The starting design is a 70-residue helical minibinder, modelled against a CoA-binding domain-containing protein.

Starting binder: NKAEIYRRVADRFIENAKIDKDKKLLKLAKEAKKEAGKGGKLEDIAGLFKDYPDSAQTFIRAAKMLLKAQ

Target: MIECELPRENPNDPEIAEILKNAQTIAVVGISHKEHRDSHKVAKYLKEQGYTIIPVNPKYKEVLGEPCYPDLASVPHKIDIVDIFRNIEAIPGIVDEAIRVGAGCVWMQLGLAHNESAEKARAAGLKVVMSKCTKVEHHRLLGAGAKE

In silico complex, binder last:
């Protein structure tokens, strides 16, 4: 059974654009090595846009040509965005870990929202985005959809 | 109303498929929008994505989330 929450609070478009514009390193938690999966497609898009992608999944050693780490704690780099593709039950643990490693932002993908975890992350100084796709938002706000 | 909500979710899927240049998924997302406009049930609309389980699951989650907002 999938629990469903409505985000109580989300950043507006300028705030989301700033998060994406200022980020360099994105940890993709729950990434799949299978090319047809959403987590893989989004990570590939972001890598093509110039982001450093850090795959996080204990199942794999490498994804998209990048070393894959079993958890956030094992990542030896500063993380600007923790991009979460895991089911809602996993979100509190991932958010706790994002806080511990000092990530800049927790980003829950489309259809995923956990307000208690969002509140905890914000109280610790992290930015939070819920129920949005990093790829779609980047394309719309910074990419070809924004039209320069 | 449910039809409007399902159409909004389908529009997001159309946008996503265009970015990925995924013609098969785009066709399914457009069909999902059409079925939503006809008053289709959530299960039937999500079932259009049976070969894309991520898409089916995400559609259901996003639709239920927006239904709670009403």
């Amino acid at each position: 059974m999938i629990e469903c929450e409505l985000p109580r609070e989300n950043p507006n478009d300028p705030e989301i654009a700033e998060i994406l514009k200022n980020a360099q390193t994105i940890a993709v938690v729950g990434i799949s090595h299978k090319e047809h999966r959403d987590s893989h497609k989004v990570a590939k898009y972001l890598k093509e846009q110039g982001y450093t992608i850090i795959p996080v999944n204990p199942k794999y050693k490498e994804v998209l040509g990048e070393p894959c780490y079993p958890d956030l704690a094992s990542v030896p780099h500063k993380i600007d965005i923790v991009d979460i593709f895991r089911n809602i039950e996993a979100i509190p643990g991932i958010v706790d870990e994002a806080i511990r490693v000092g990530a800049g932002c927790v980003w829950m993908q489309l259809g995923l929202a956990h307000n208690e975890s969002a509140e905890k992350a914000r109280a610790a100084g992290l930015k939070v985005v819920m129920s949005k796709c990093t790829k779609v938002e980047h394309h719309r706000l910074l990419g070809a959809g924004a039209k320069e | 109303n449910k039809a409007e909500i399902y159409r909004r979710v389908a529009d997001r899927f159309i946008e996503n498929a265009k970015i990925d240049k995924d013609k098969k998924l785009l066709k399914l997302a457009k069909e999902a929008k059409k079925e939503a406009g006809k008053g289709g049930k959530l299960e039937d609309i999500a079932g259009l994505f049976k070969d894309y389980p991520d898409s089916a699951q995400t559609f259901i989650r996003a639709a239920k989330m927006l239904l709670k907002a009403q």

The binder leans on the target with two helices. Helix 1 lies against a helical surface that includes the target's Tyr45, Lys135, Val136 and His139, and the loop after it reaches the target's Lys41. Helix 4 runs from the target's Arg37 and Asp38, across its Leu110 to Leu112 loop, to its N-terminal stretch from Cys4 to Pro7.

All structures and binding effects here come from computation rather than measurement. Each design makes one substitution in the reference, the best binder so far, and is compared with it.

## Asparagine at 19

The binder's Ile19, in helix 1, nestles against the target's Tyr45, Lys135, Val136 and His139. How does I19N alter the way the binder recognises the target?

Predicted recognition worsens sharply, and the binder can no longer be placed with confidence. Asparagine is close to isoleucine in size, but its polar amide is probably costly to bury among rings and hydrocarbon chains. Ile19 stays.

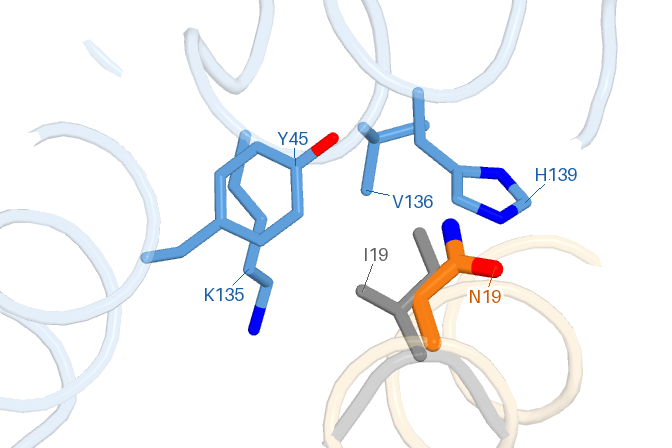
I19N laid onto the reference pose, with the old side chain in gray, the new one in orange, and the target's Tyr45, Lys135, Val136 and His139 in blue. The close-ups each come from a single predicted structure, whose polar contacts are dashed; the text follows the consensus of the predictions, so the two can differ.

## Isoleucine at 65

In helix 4, the binder's Met65 touches the target's Cys4, Glu5, Leu6, Pro7, Gly111 and Ser131. What happens to affinity when M65I is introduced?

Predicted affinity holds roughly steady, and Met65 stays. Ile65 keeps only the Gly111 contact, and the binder's Arg61 loses touch with the target's Leu112. Nonpolar character may matter more here than methionine's full reach.

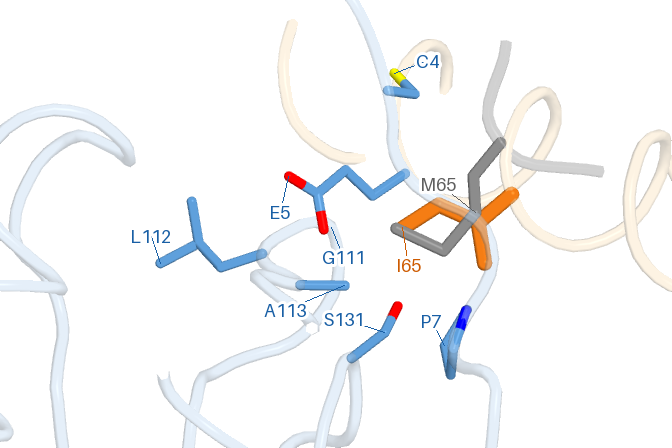
M65I beside the target's Cys4, Glu5, Pro7, Gly111 and Ser131.

## Alanine at 20

The binder's Asp20, in helix 1, rests against the target's Lys135 and forms a salt bridge with it. Is there any binding penalty from D20A?

Yes, a large one is predicted, and no reliable bound arrangement emerges. Alanine's methyl group cannot pair with a positive charge, so the missing salt bridge is the likely cause. Asp20 is retained.

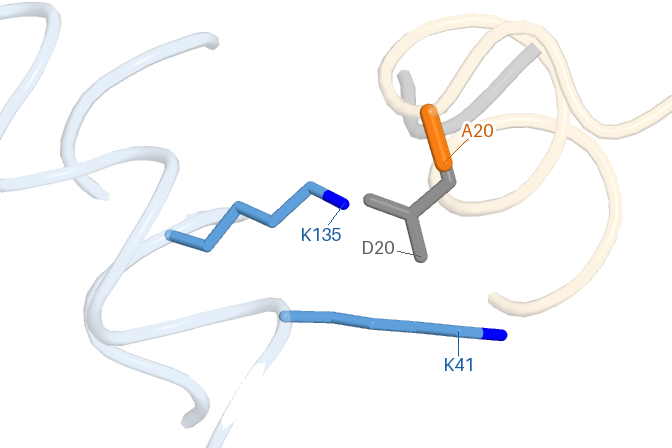
D20A with the target's Lys41 and Lys135.

## Lysine at 12

The binder's Arg12, in helix 1, sits near another positive charge, the target's Arg140. How would R12K change the binder's engagement with the target?

It leaves modelled engagement essentially unchanged, so Arg12 remains. Lys12 settles against the target's Leu110, while the binder's Met65 loses contact with the target's Glu5. Both side chains are long and positively charged, which may make them interchangeable here.

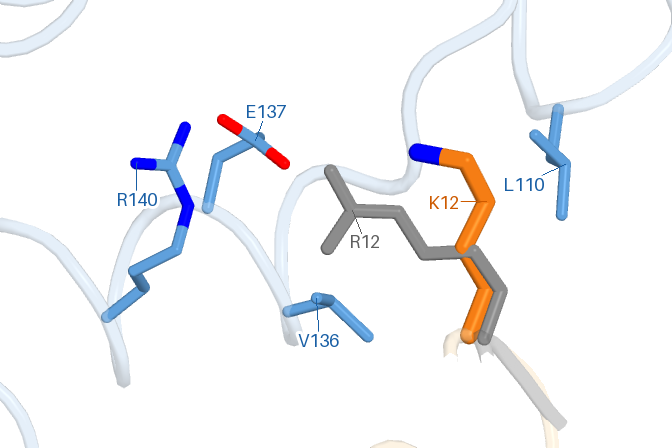
R12K near the target's Leu110, Val136, Glu137 and Arg140.

## Arginine at 64

The binder's Lys64, in helix 4, lies against the target's Cys4. How does K64R alter recognition of the target?

Predicted recognition is about the same, and Lys64 stays. Arg64 only grazes Cys4, and the binder's Arg61 parts from the target's Leu112. Neither contact appears to be decisive.

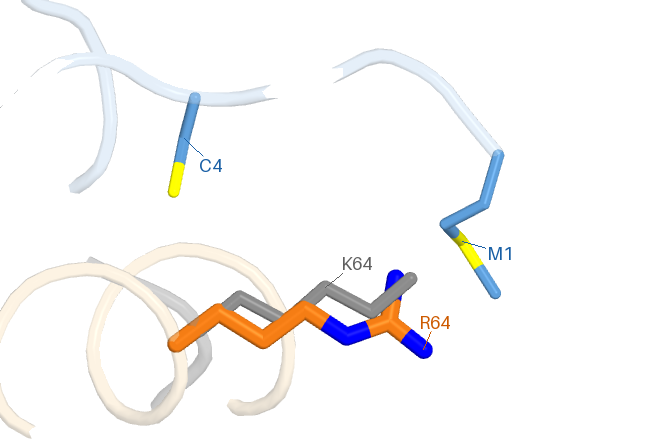
K64R next to the target's Met1 and Cys4.

## Arginine at 65

The binder's Met65 fits between the target's N-terminal stretch and its Gly111 and Ser131. What happens to affinity with M65R?

Computed affinity falls steeply, and the binder's position becomes uncertain. Since isoleucine is tolerated, the likely trouble is forcing a large, charged group into a site suited to a nonpolar one. The reference keeps Met65.

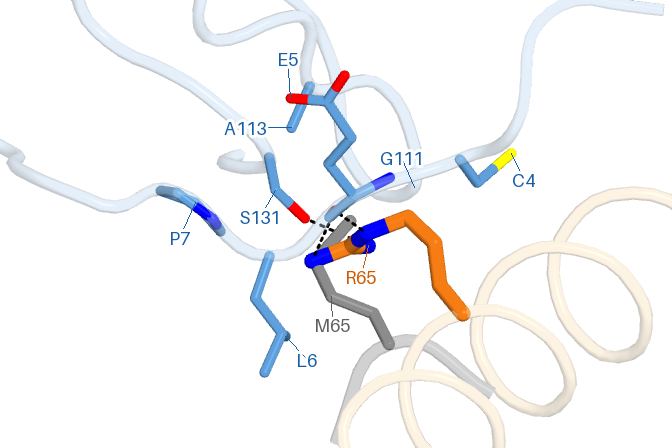
M65R among the target's Cys4, Glu5, Leu6, Pro7, Gly111 and Ser131.

## Glutamine at 16

The binder's Asn16, in helix 1, hydrogen-bonds to the target's Lys135. Does N16Q carry any binding penalty?

Yes, the predicted penalty is heavy, with no dependable placement of the binder. Glutamine offers the same amide on a chain one carbon longer, which may overshoot Lys135 or crowd the interface. The substitution is dropped.

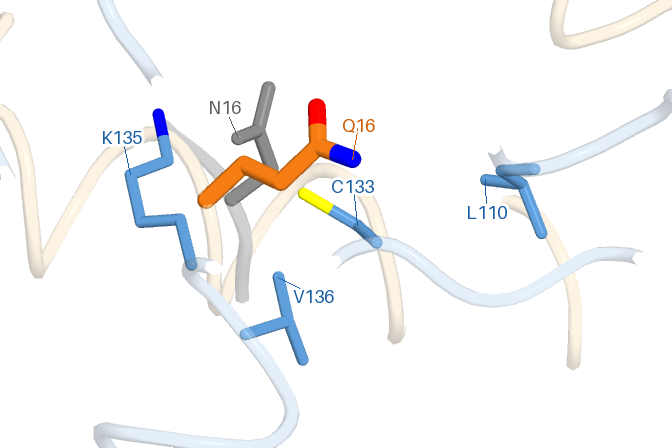
N16Q with the target's Leu110, Cys133, Lys135 and Val136.

## Glutamate at 22

From the loop after helix 1, the binder's Asp22 forms a salt bridge with the target's Lys41. How would D22E change engagement?

It weakens predicted engagement, so Asp22 stays. Glu22 makes the same salt bridge, and the contacts therefore do not explain the loss. One possibility is that the longer, more flexible side chain costs more to hold in place.

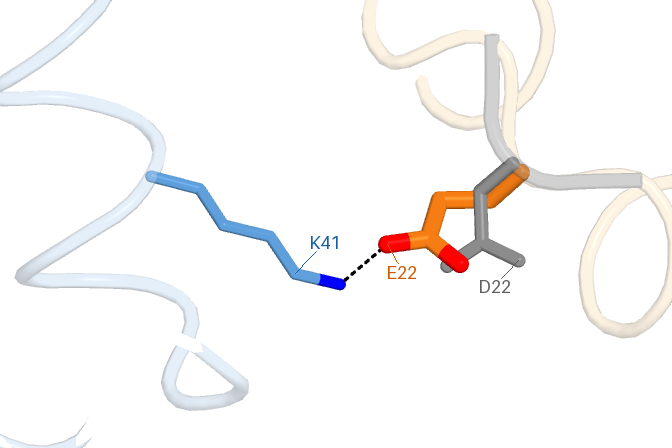
D22E beside the target's Lys41.

## Tyrosine at 54

In helix 4, the binder's Asp54 sits against the target's Arg37 and Asp38. It forms a salt bridge with the arginine and a hydrogen bond to the backbone of Asp38, despite that residue's like charge. How does D54Y alter recognition?

Modelled recognition becomes far worse, leaving the bound arrangement in doubt. Tyrosine removes the charge repulsion, but its bulky, neutral ring probably cannot reproduce aspartate's close polar contacts. Asp54 is kept.

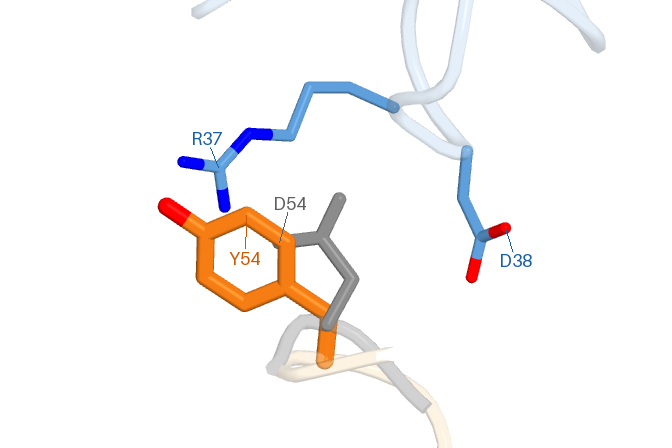
D54Y with the target's Arg37 and Asp38.

## Glycine at 19

The binder's Ile19 covers the target patch formed by Tyr45, Lys135, Val136 and His139. What happens to affinity when I19G is introduced?

Predicted affinity plunges, and no convincing complex forms in the model. Glycine has no side chain to cover the patch and tends to destabilise helices, so both effects may contribute. The reference is unchanged.

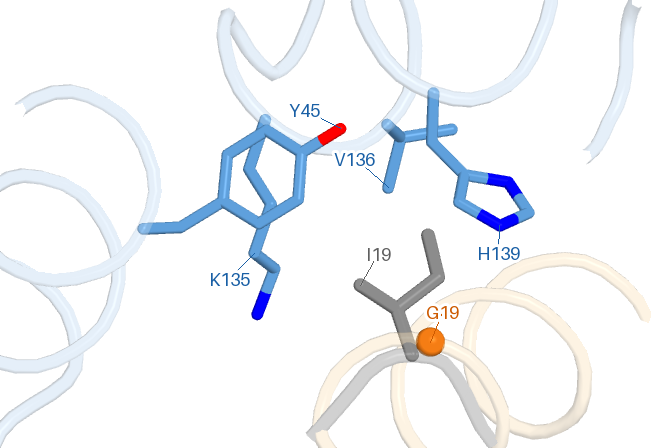
I19G laid onto the reference pose, with the target's Tyr45, Lys135, Val136 and His139.

## Tryptophan at 20

The binder's Asp20 pairs its negative charge with the target's Lys135. Is there any penalty from D20W?

Yes, a severe one is computed, and where the binder would sit is unclear. A small and a large neutral residue both fare badly here, which suggests that the charge is what matters, though tryptophan may also be too bulky. Asp20 stays.

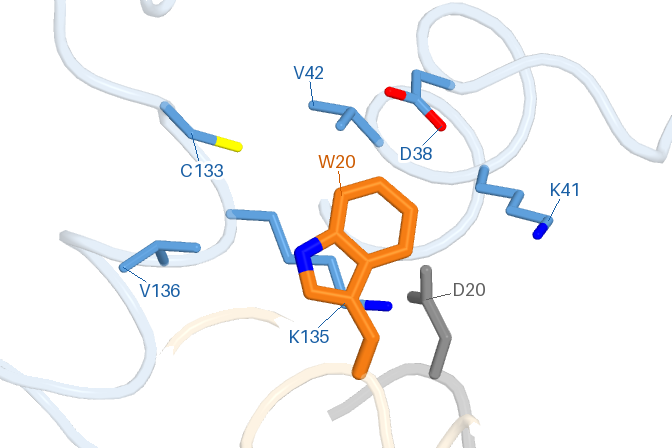
D20W amid the target's Asp38, Lys41, Val42, Cys133, Lys135 and Val136.

## Tyrosine at 25

The binder's Leu25, in helix 2, has no consistent contact with the target. How would L25Y change engagement?

It greatly strengthens predicted engagement, and this design becomes the reference. Tyr25 itself only brushes the target's Asp38 and Lys41. Elsewhere, the binder's Asn16 now touches the target's Val136, its Tyr52 meets the target's His36, and its Ser55 hydrogen-bonds to the target's Asp38.

In exchange, the binder's Asp54 gives up its salt bridge to the target's Arg37, and its Met65 leaves the target's Glu5. The benefit may be indirect, with the larger ring adjusting how the binder's helices meet the target.

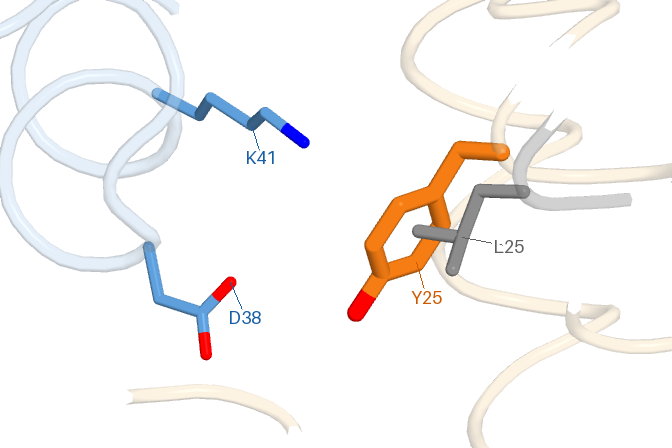
L25Y near the target's Asp38 and Lys41.

## Leucine at 15

The binder's Glu15, in helix 1, leans on the target's Val136. How does E15L alter recognition?

Predicted recognition improves, and Leu15 joins Tyr25 in the reference. The leucine makes only light contact with the target's Val136 and His139. The binder's Asp20 gains contact with the target's Lys41, while its Asn16 slips off Val136. Leucine may suit this partly nonpolar edge better than a charge does, and it is well suited to helices.

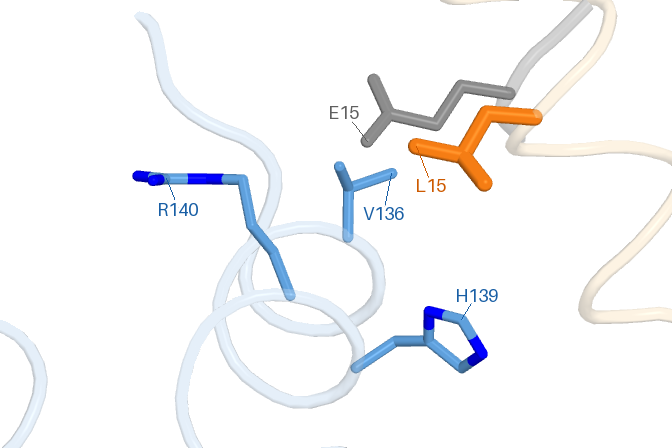
E15L beside the target's Val136, His139 and Arg140.

## Tryptophan at 15

The binder's Leu15 skims the target's Val136 and His139. What happens to affinity with L15W?

Computed affinity falls a long way, so Leu15 stays. Trp15 hydrogen-bonds to His139 and lies against the target's Arg140, while the binder's Lys68 loses a contact with the target's Leu6. These changes hardly explain so large a drop, though the big ring may disturb the wider fit.

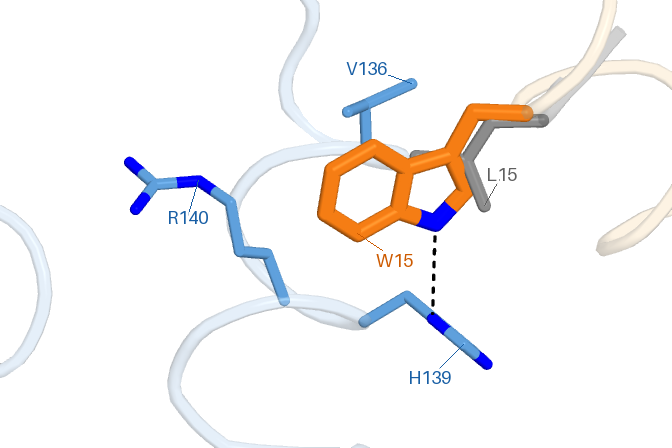
L15W with the target's Val136, His139 and Arg140.

## Glutamine at 19

The binder's Ile19 still sits among the target's Tyr45, Lys135, Val136 and His139. Does I19Q bring any binding penalty?

Yes, a large predicted penalty, with no trustworthy bound structure. Glutamine is longer than asparagine but ends in the same amide, which points to polarity as their shared problem. Ile19 remains.

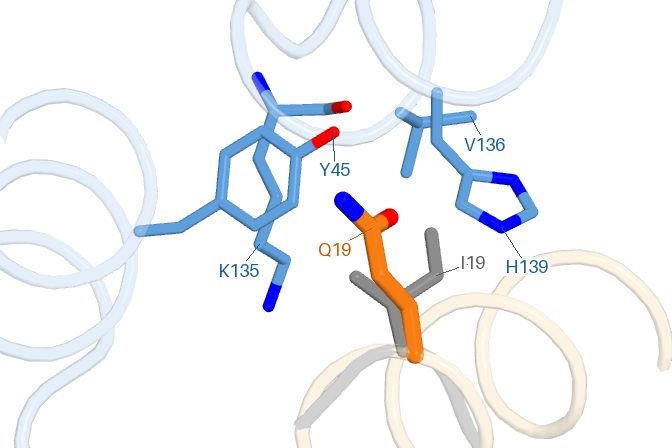
I19Q laid onto the reference pose, beside the target's Tyr45, Lys135, Val136 and His139.

## Isoleucine at 12

In the current reference, the binder's Arg12 lightly touches the target's Leu110 and Val136. How would R12I change engagement?

It weakens modelled engagement, and Arg12 is kept. Ile12 retains only a glancing contact with Leu110, although the binder's Asn16 now rests on the target's Lys135. Given the earlier tolerance of lysine, this position seems to prefer length, positive charge or both.

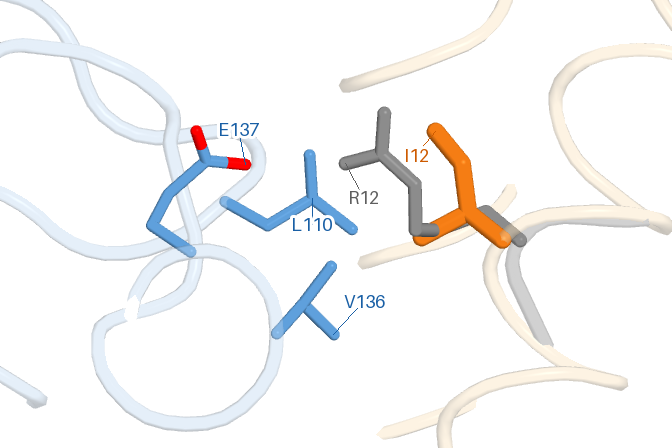
R12I near the target's Leu110, Val136 and Glu137.

## Serine at 16

The binder's Asn16 still hydrogen-bonds to the target's Lys135. How does N16S alter recognition?

Predicted recognition improves, and Ser16 enters the reference. Serine keeps the hydrogen bond, and its backbone now bonds to Lys135 as well. The shorter side chain probably lets the lysine approach the helix more closely, which also fits the poor result with the longer glutamine.

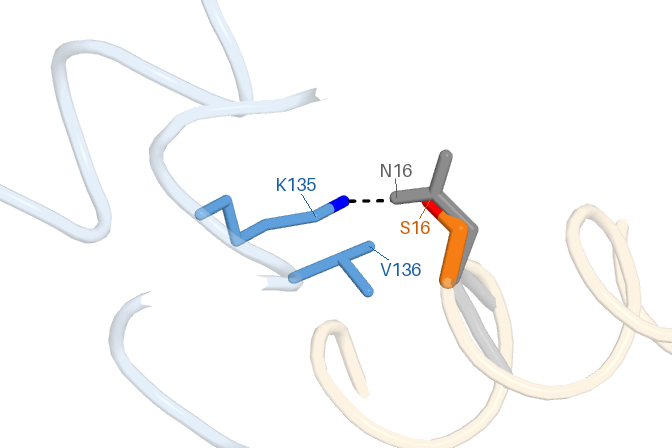
N16S with the target's Lys135 and Val136.

## Asparagine at 19, beside Leu15 and Ser16

With its neighbours changed, the binder's Ile19 continues to contact the target's Tyr45, Lys135, Val136 and His139. What happens to affinity when I19N is introduced in this setting?

Predicted affinity again falls sharply, and the binder has no well-defined placement. The gains elsewhere apparently cannot replace this nonpolar contact, and Ile19 stays.

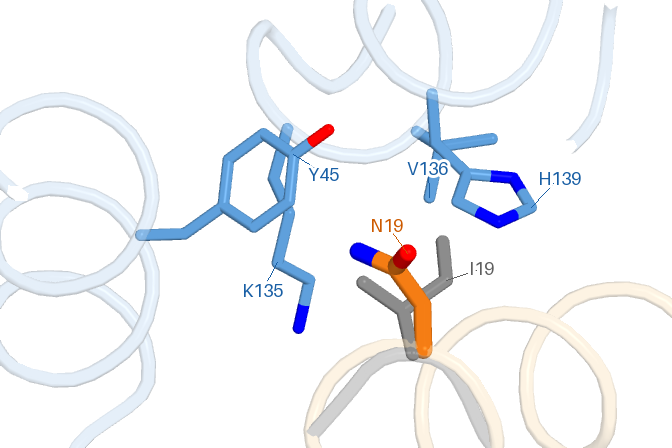
I19N laid onto the current reference pose, with the target's Tyr45, Lys135, Val136 and His139.

## What the target wants from a binder

The best design overall is E15L+N16S+L25Y. It is predicted to bind far better than the starting design, and its interface is modelled with confidence.

Final binder: NKAEIYRRVADRFILSAKIDKDKKYLKLAKEAKKEAGKGGKLEDIAGLFKDYPDSAQTFIRAAKMLLKAQ

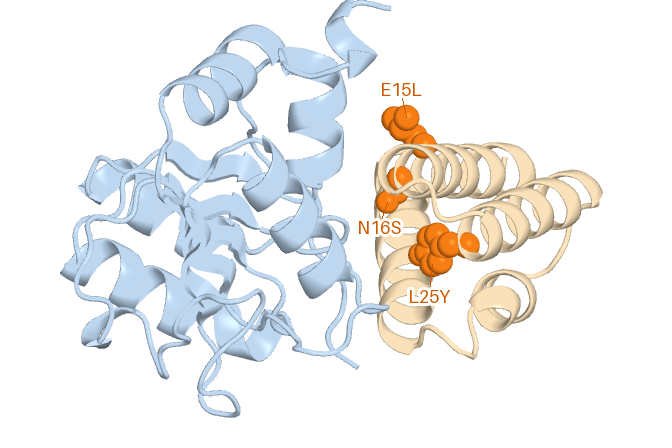
The whole final complex, with the target in pale blue, the binder in pale orange and the E15L+N16S+L25Y side chains as orange spheres.

The predictions favor a binder whose helix 1 fits closely around the target's Lys135. That means nonpolar isoleucine at 19 to cover the target's Tyr45, Val136 and His139, negatively charged aspartate at 20 to pair with the lysine, and a small hydrogen-bonding residue at 16, with serine the best of those tried. Around this core, they favor long, positive arginine or lysine at 12, leucine at 15, and aspartate over glutamate at 22.

On helix 4, the predictions favor keeping aspartate at 54, by the target's Arg37 and Asp38, and a nonpolar methionine or isoleucine at 65. Position 64 accepts lysine or arginine. The binder's Tyr52, Ser55, Thr58, Arg61, Lys68 and Ala69 also contact the target, but their preferences are untested. The largest predicted gain comes from tyrosine at 25 in helix 2, so positions just outside the interface deserve attention too.

The predictions argue against polar amides or glycine at 19, loss of the charge at 20, glutamine at 16, isoleucine at 12, arginine at 65, and bulky aromatic rings at 15 or 54.